Side-chain requirements of a nanobody designed against an ArsR family regulator

A helical lysine, offering both a charged tip and a long hydrocarbon stem, marked the site on the target, an ArsR family transcriptional regulator from Alphaproteobacteria. The rest of the site was a largely helical surface of leucines, alanines and valine, interspersed with arginines and acidic residues. Every complex described here was modeled, and every binding outcome was predicted from those models rather than measured.

The target sequence was: MQSDVFKALAHPDRRRILALLKQGPKSSGEIAQHFPSAWPTMTRHLAVLKDADLVVAERDGASILYRANASVVEDAAAALLALLRAGAGDEPGGGPTDNPSDREAAE

The starting nanobody (VHH) sequence was: QLQLVESGGGLVQAGGSLRLSCTASGSVWLMGWFRQGPGKEREFVAYISWSGGRTYYADSVKGRFTISRDNAKNTLYLQMNSLKSEDTAVYYCAAISAEYAPFEPVWGKGTRVTVSS

The two are predicted to dock like this:
């Protein structure tokens, strides 16, 4: 779940798609205008983002619009900020893994 | 290049108040404050989401500090009330970028707060 989100965010184009969708909902064609990528590549990026719940696709009449799922995106951003709390190069406290738990997430 | 510029630090007596500001040069998903006191590790103070609906505070500042933002000015605020000598630190603005290098963390240069008895 959290791992799927960070894997989806690993590609710089997918991060740029989310940044674009922060401005508001857009169709896949509107998104594609901002990238040099071929159409099949854009469709794949949107599918990866949708599968990770980072975007939501909704039918608006005859069109399909994508928007950023703000809660999922903001949770990912909060997790990144939490890694910075102890300073550069700091080791996680009681967890040797990269999975924050509900007990750990009380911060 | 996302840039964060803090201001509002200074010298204040215990029990007093200060308001810190941080202006971002571009879009962010989340902004927050950290601080580093003399001889201490940098510690979290507070964050606020891009939407403004999600806030979180360190236990040591709850009830005394309030984080807020002005979307039109792309500016983060930290209202610090009932200041104690333990609040003496360099305060750093931090953000998770939504522009230039999306999802990369960015730090400001810091603003010094000194609380005297």
């Amino acid at each position: 779940m959290q791992s799927d989100v960070f894997k989806a965010l690993a590609h710089p184009d997918r991060r740029r798609i989310l940044a674009l969708l922060k401005q508001g909902p857009k169709s896949s064609g509107e998104i594609a205008q901002h990238f040099p990528s071929a159409w099949p590549t854009m469709t794949r990026h949107l599918a990866v983002l949708k599968d990770a719940d980072l975007v939501v696709a909704e039918r608006d009449g005859a069109s399909i619009l994508y928007r950023a799922n703000a809660s999922v995106v903001e949770d990912a951003a909060a997790a990144l900020l939490a890694l910075l709390r102890a300073g550069a190069g700091d080791e996680p406290g009681g967890g040797p893994t990269d999975n924050p738990s509900d007990r750990e997430a009380a911060e | 290049q996302l840039q964060l510029v803090e201001s509002g630090g200074g010298l204040v007596q215990a029990g007093g108040s200060l308001r810190l500001s941080c202006t971002a040069s571009g879009s962010v998903w989340l902004m927050g404050w950290f601080r580093q006191g003399p001889g201490k590790e940098r510690e979290f103070v507070a964050y606020i989401s891009w939407s403004g609906g999600r806030t979180y505070y360190a236990d040591s500042v709850k009830g005394r500090f309030t984080i807020s933002r002005d979307n039109a000015k792309n500016t983060l605020y930290l209202q610090m009330n009932s200041l104690k000598s333990e609040d003496t630190a360099v305060y750093y603005c931090a953000a998770i970028s939504a522009e230039y290098a999306p999802f990369e963390p960015v730090w400001g240069k810091g603003t010094r707060v000194t609380v005297s008895s």

Residues were numbered sequentially along each chain, without an antibody numbering scheme. In the starting complex, binder S27, W29, W50 and A98 gathered around the lysine, target K22, while binder F34, F44, Y47 and W107 lay along the helix carrying target A78, L81, L84 and R85. Each variant was made from the best design at that point, called the parent, and compared with it.

The binder mutation F103G ranked far lower than the starting design. The phenylalanine had rested among target L9, L18, V73 and L80 and against R15, whereas the glycine variant could not be placed on the target with confidence. Removing the ring probably left this mostly hydrophobic pocket empty, and glycine may also have loosened the loop.

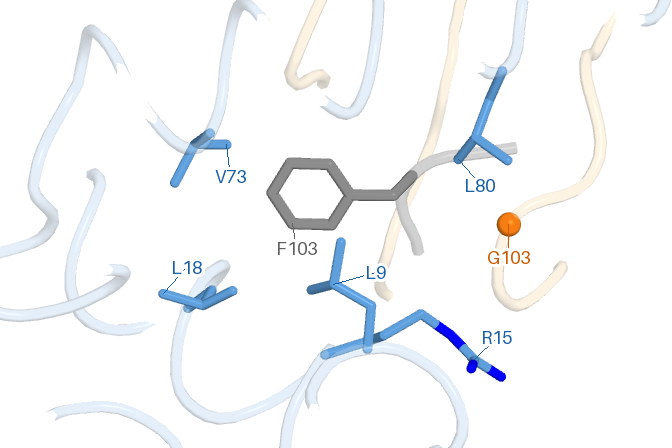
F103G beside target L9, R15, L18, V73 and L80, with the old side chain in gray, the new residue in orange and target residues in blue. Here and below, any dashes link polar atoms that lie close in one sampled model; the text follows the consensus of the predictions, so the two can differ.

With L30V, the nanobody was expected to be a stronger binder. Valine kept the leucine's contacts with target A77, A78 and L81. Elsewhere, binder W29 gained target A77, binder I96 gained L81 and binder R54 gained S71, although binder F103 lost L80. The shorter, branched side chain may have let its neighbors settle closer to the helix. This variant became the parent.

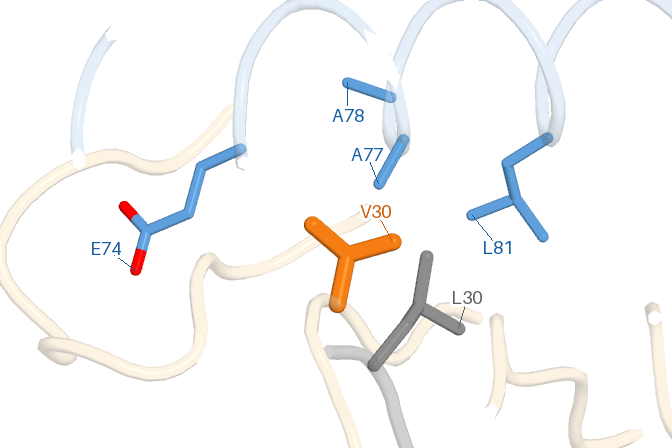
L30V with target E74, A77, A78 and L81.

F103Y made the design far less likely to bind, by the model. In the parent, the ring contacted target L9, R15, L18, V73 and A77; with tyrosine, no reliable arrangement of the complex emerged. Since the only addition was a hydroxyl, the pocket seemed to lack either room or a hydrogen-bond partner for it.

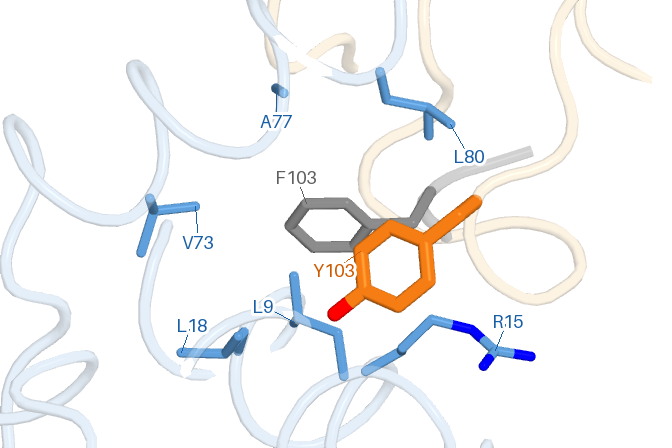
F103Y laid onto the parent's pose, with target L9, R15, L18, V73, A77 and L80.

The R54Y variant ranked lower. Arginine had formed salt bridges with target E74 and D75 and leaned against S71, but tyrosine found no lasting contact, and the binder shifted on the target. Either the lost charge or a poor fit of the rigid ring beside this acidic patch could have been responsible.

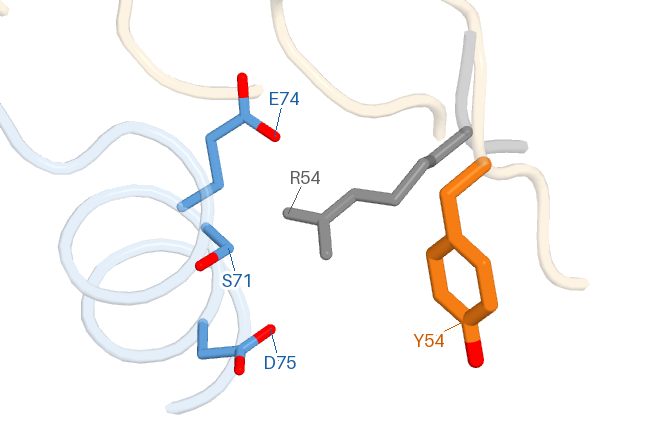
R54Y near target S71, E74 and D75.

M31L was expected to give a weaker binder. Methionine and leucine both only grazed target L81, and the one contact lost was between binder R54 and target S71. The contacts explained little, although a branched side chain might have altered packing within the nanobody.

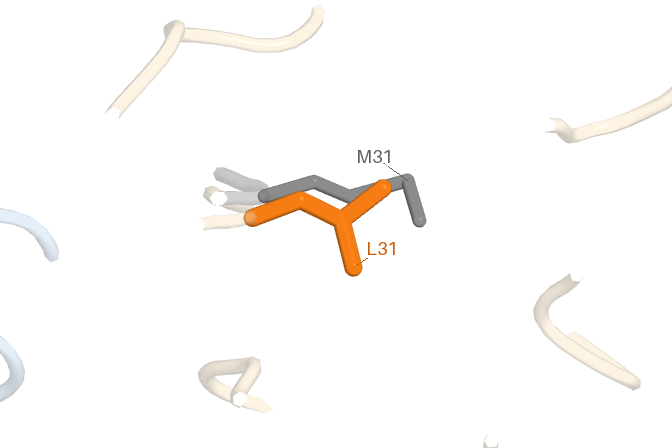
M31L, with no target residue close enough to be drawn.

The model judged S97D more likely to bind. Neither serine nor aspartate held a steady contact with the target, but the binder repositioned, its F103 regaining target L80 and its R54 leaving S71. The benefit was presumably indirect, perhaps through the shape of the loop carrying binder I96 and F103. S97D was carried forward alongside L30V.

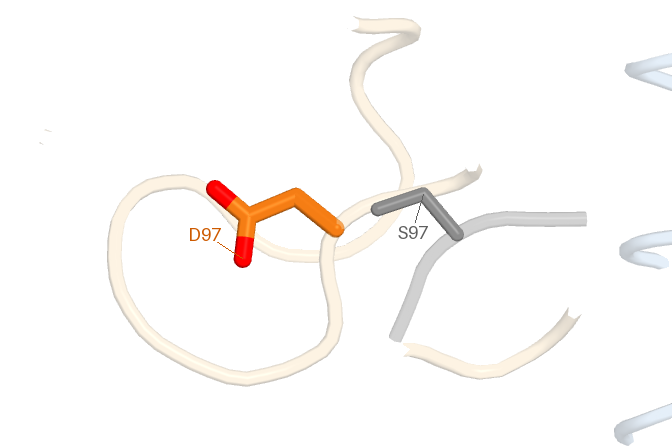
S97D, with no target residue near enough to show.

G53A ranked below this new parent. Neither residue engaged the target consistently, so the contacts offered no explanation. Glycine tolerates backbone angles that are unfavorable for alanine, and the binder's turn may have depended on that freedom.

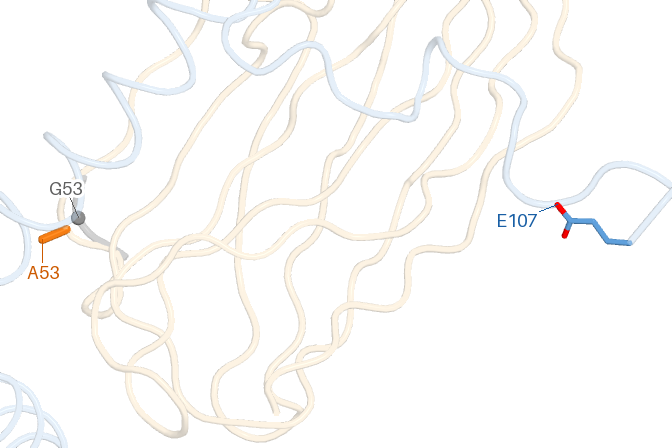
G53A with target E107.

After I96S, the design was expected to be a far weaker binder. Isoleucine had nestled against target A77, L80 and L81, and the serine variant yielded no dependable binding orientation. A small polar side chain was probably unable to cover this nonpolar stretch of helix, which offered its hydroxyl little in exchange for water.

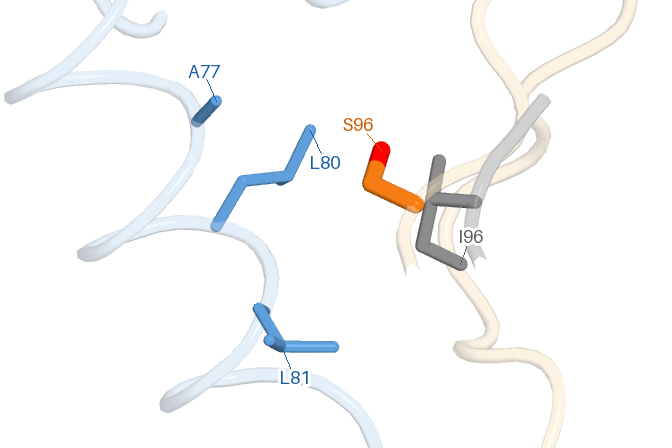
I96S beside target A77, L80 and L81.

The mutation W29R ranked far lower than the parent. The tryptophan had spanned target L18 and K22 on one helix and V73 and A77 on another; with arginine, the placement of the binder became uncertain. Arginine lacked the broad aromatic face of the indole and would have brought positive charge near target K22 and its hydrophobic neighbors, both plausible penalties.

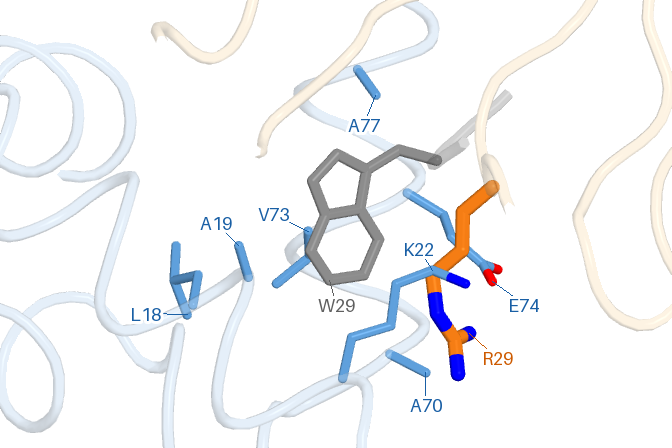
W29R laid onto the parent's pose, with target L18, A19, K22, A70, V73, E74 and A77.

By the model, P102G was less likely to bind. The backbone hydrogen bond to target R15 survived, but the proline ring's packing against R15, R16 and A19 disappeared. Binder F103 also exchanged target L18 for A76, and binder F34 lost L84. Proline thus appeared both to supply contact surface and to steady the adjacent phenylalanine in its pocket.

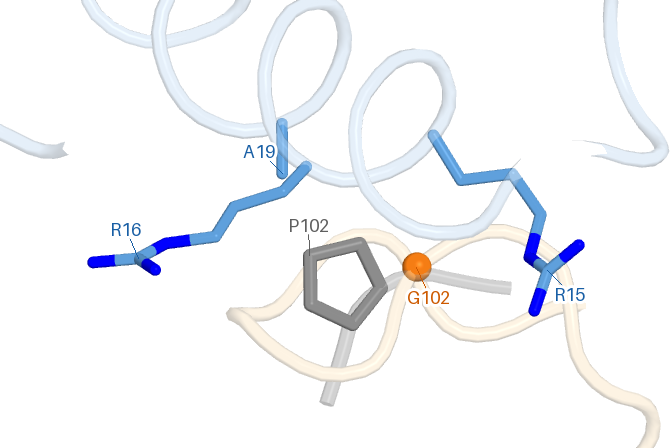
P102G with target R15, R16 and A19.

Y100W produced a variant expected to be a weaker binder. Tyrosine had made no persistent contact, whereas tryptophan reached target L9, R15, A76, A77 and L80. In the shifted complex, binder W50 gained a backbone hydrogen bond to target E74 and binder P105 met L81. However, binder P102 lost both its hydrogen bond and its packing with target R15, and binder W29 lost A77. The indole may have competed for the surface used by binder F103, disturbing interactions worth more than those it added.

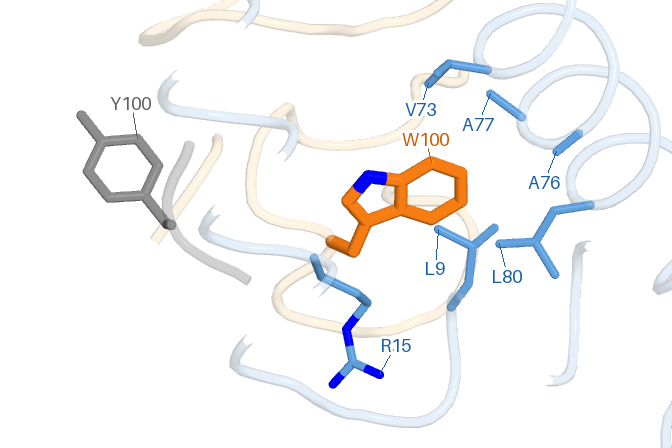
Y100W with the parent laid onto the new pose, showing target L9, R15, V73, A76, A77 and L80.

T55Y ranked about level with the parent and was not retained. Threonine had no stable partner, and tyrosine merely brushed R103 and E104 in the target's C-terminal tail, while binder R54 added packing against target D75. A glancing contact with a probably flexible tail seemed to be worth little.

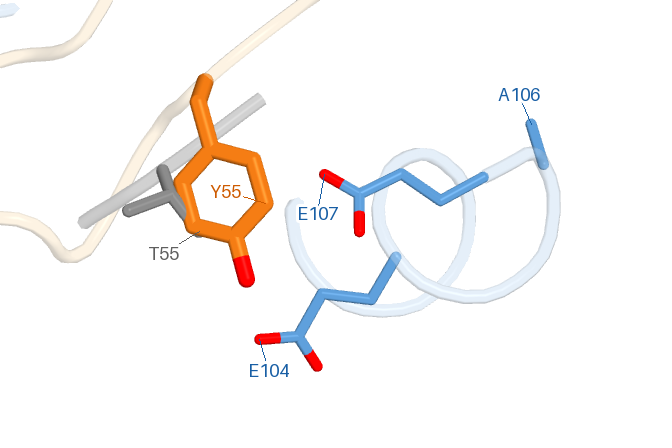
T55Y near target E104, A106 and E107.

The R54N variant was about as likely to bind as the parent, by the model, and was also set aside. The salt bridge to target D75 gave way to a faint contact, and binder F103 lost target L80. The charge therefore appeared dispensable in this parent, which suggested that the earlier tyrosine had suffered at least partly from its shape.

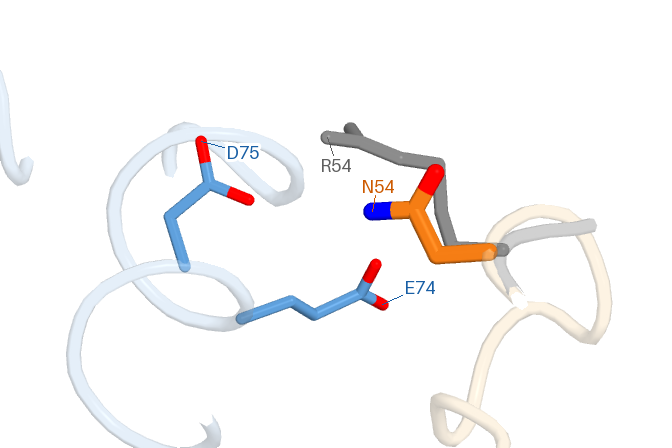
R54N with the parent laid onto the new pose, showing target E74 and D75.

S27P lowered the ranking. Serine had hydrogen-bonded to target K22, but proline kept no regular contact, and binder F34 separated from target L84. Proline has no hydroxyl and restricts the backbone, so the cost could have come from losing the lysine or from distorting the loop leading to binder W29.

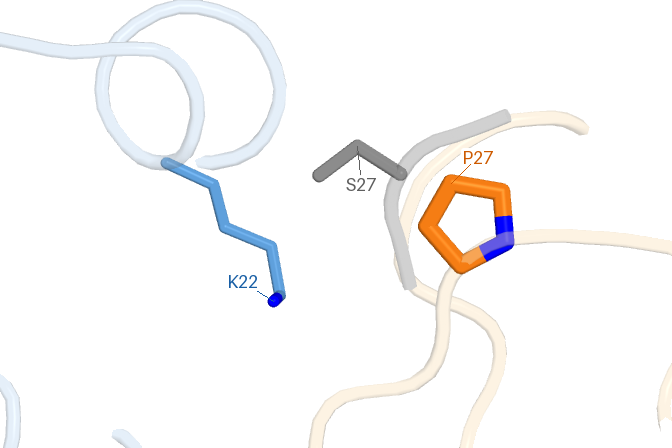
S27P beside target K22.

A weaker binder was expected from Y100I. Neither tyrosine nor isoleucine maintained contact with the target, leaving the result unexplained at the interface. Taken with the tryptophan variant, it hinted that tyrosine helped to preserve the loop's conformation.

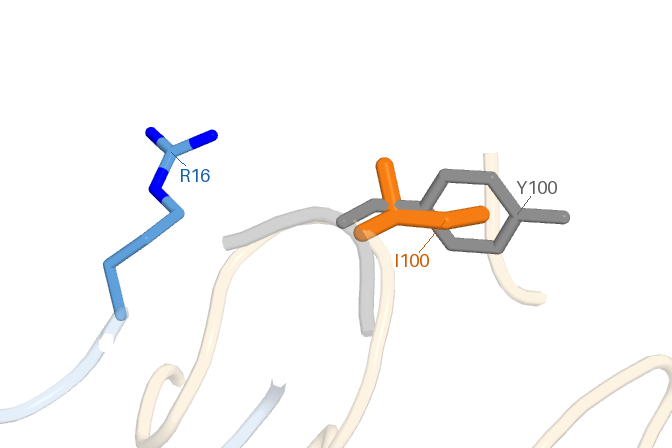
Y100I with target R16.

G52T ranked higher than the parent. Where glycine had made no sustained contact, threonine lay against target A70 and hydrogen-bonded to E74 through both backbone and side chain. The binder shifted, its S27 trading a hydrogen bond for packing at target K22 and its F103 losing L80. Threonine plausibly suited this spot by offering a hydroxyl to the carboxylate and a methyl group to the alanine. The mutation joined L30V and S97D in the new parent.

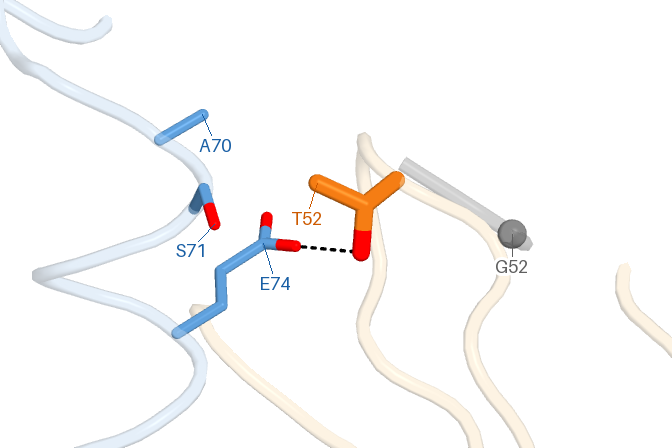
G52T with the parent laid onto the new pose, showing target A70, S71 and E74.

With R54L, expected binding strength was essentially unchanged, and the parent was kept. Leucine only skimmed target D75, with which arginine had formed a salt bridge, and the binder moved on the target. As with asparagine, a smaller uncharged residue was tolerated, again suggesting that the salt bridge contributed little.

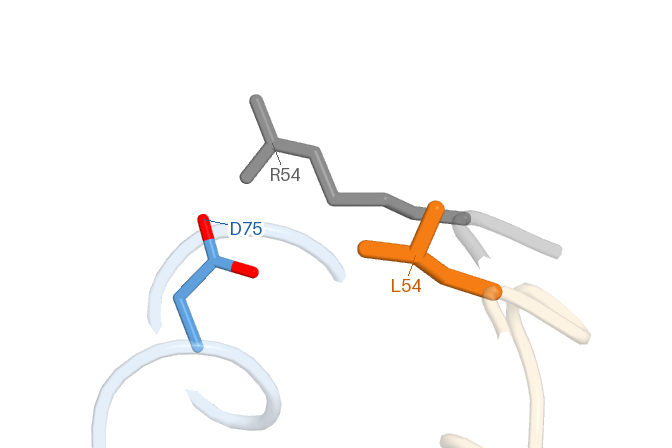
R54L beside target D75.

The model found V30W far less likely to bind. Tryptophan retained valine's contacts with target A77 and L81 and added A78. The binder was displaced, its Y47 and S49 gaining hydrogen bonds to target E74 and its S27 returning from packing to hydrogen bonding at K22. Meanwhile, binder W29 lost target A77 and binder F34 lost L84. The bulky ring probably wedged these hydrophobic neighbors out of position, consistent with the earlier preference for valine over leucine.

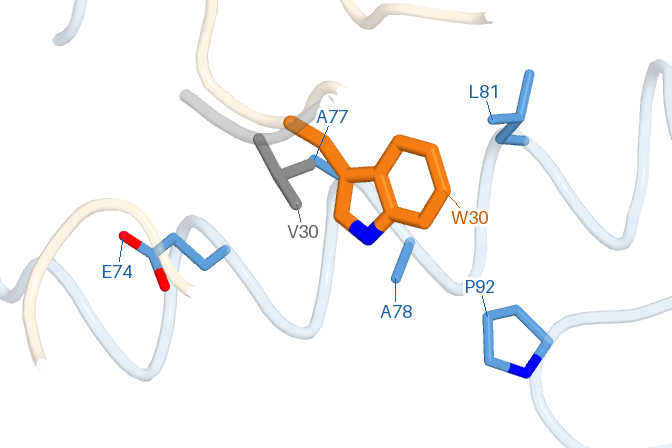
V30W with the parent laid onto the new pose, showing target E74, A77, A78, L81 and P92.

The P105W variant ranked lower. Both side chains lay against target L84, and binder W29 gained E74, but binder V30, T52 and I96 lost target L81, A70 and L80, respectively. The larger residue found no new partner of its own and apparently unsettled the fit elsewhere along the helix.

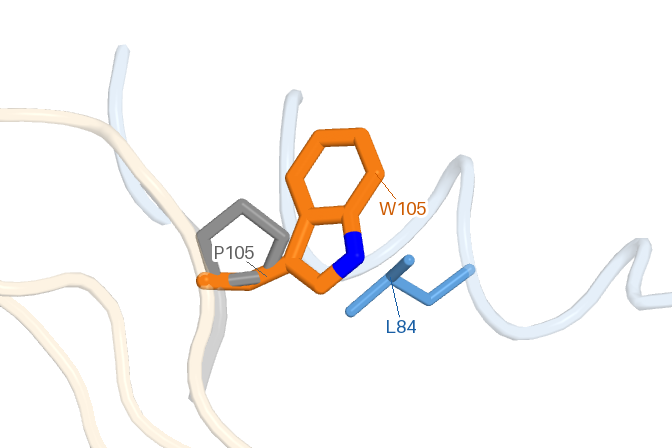
P105W with target L84.

The best design overall combined L30V, G52T and S97D. It ranked far higher than the starting nanobody, and its interface was predicted with confidence.

Its sequence was: QLQLVESGGGLVQAGGSLRLSCTASGSVWVMGWFRQGPGKEREFVAYISWSTGRTYYADSVKGRFTISRDNAKNTLYLQMNSLKSEDTAVYYCAAIDAEYAPFEPVWGKGTRVTVSS

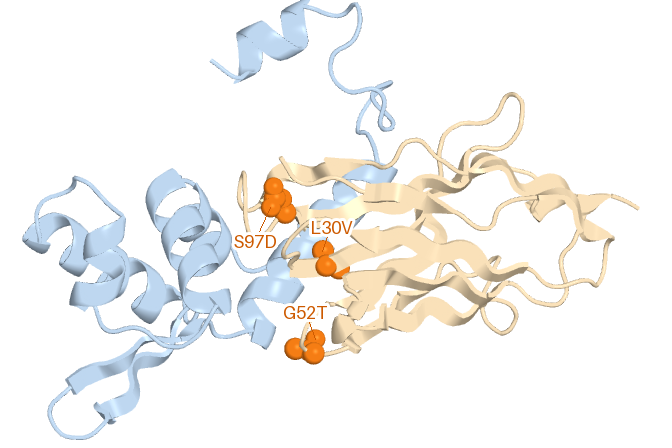
The whole final complex, with the target in pale blue, the binder in pale orange and side chains differing from the start as orange spheres.

Taken together, the predictions favored a closely fitted hydrophobic center. They called for phenylalanine at binder position 103, in the pocket formed by target L9, R15, L18, V73 and A77; tryptophan at 29, bridging target L18 and K22 to V73 and A77; and a nonpolar side chain such as isoleucine at 96, over target A77, L80 and L81. Compact residues fared best beside these anchors, with valine at binder position 30 and proline at 105, while proline at 102 fitted against target R15, R16 and A19. Binder F34, F44, Y47 and W107 covered the helix from target A78 to R85, although their importance went untested.

Around this center, the predictions favored threonine at binder position 52 for hydrogen bonding to target E74 and serine at 27 beside K22. Binder position 54 accepted arginine, asparagine or leucine, but fared worse with tyrosine. Binder M31, G53, D97 and Y100 were preferred to the alternatives tried, despite little direct side-chain contact. The changes to avoid, by the model, were stripping down the hydrophobic anchors, giving them polar or charged groups, and introducing tryptophan at binder positions 30, 100 or 105, where new contacts came at the expense of the existing fit.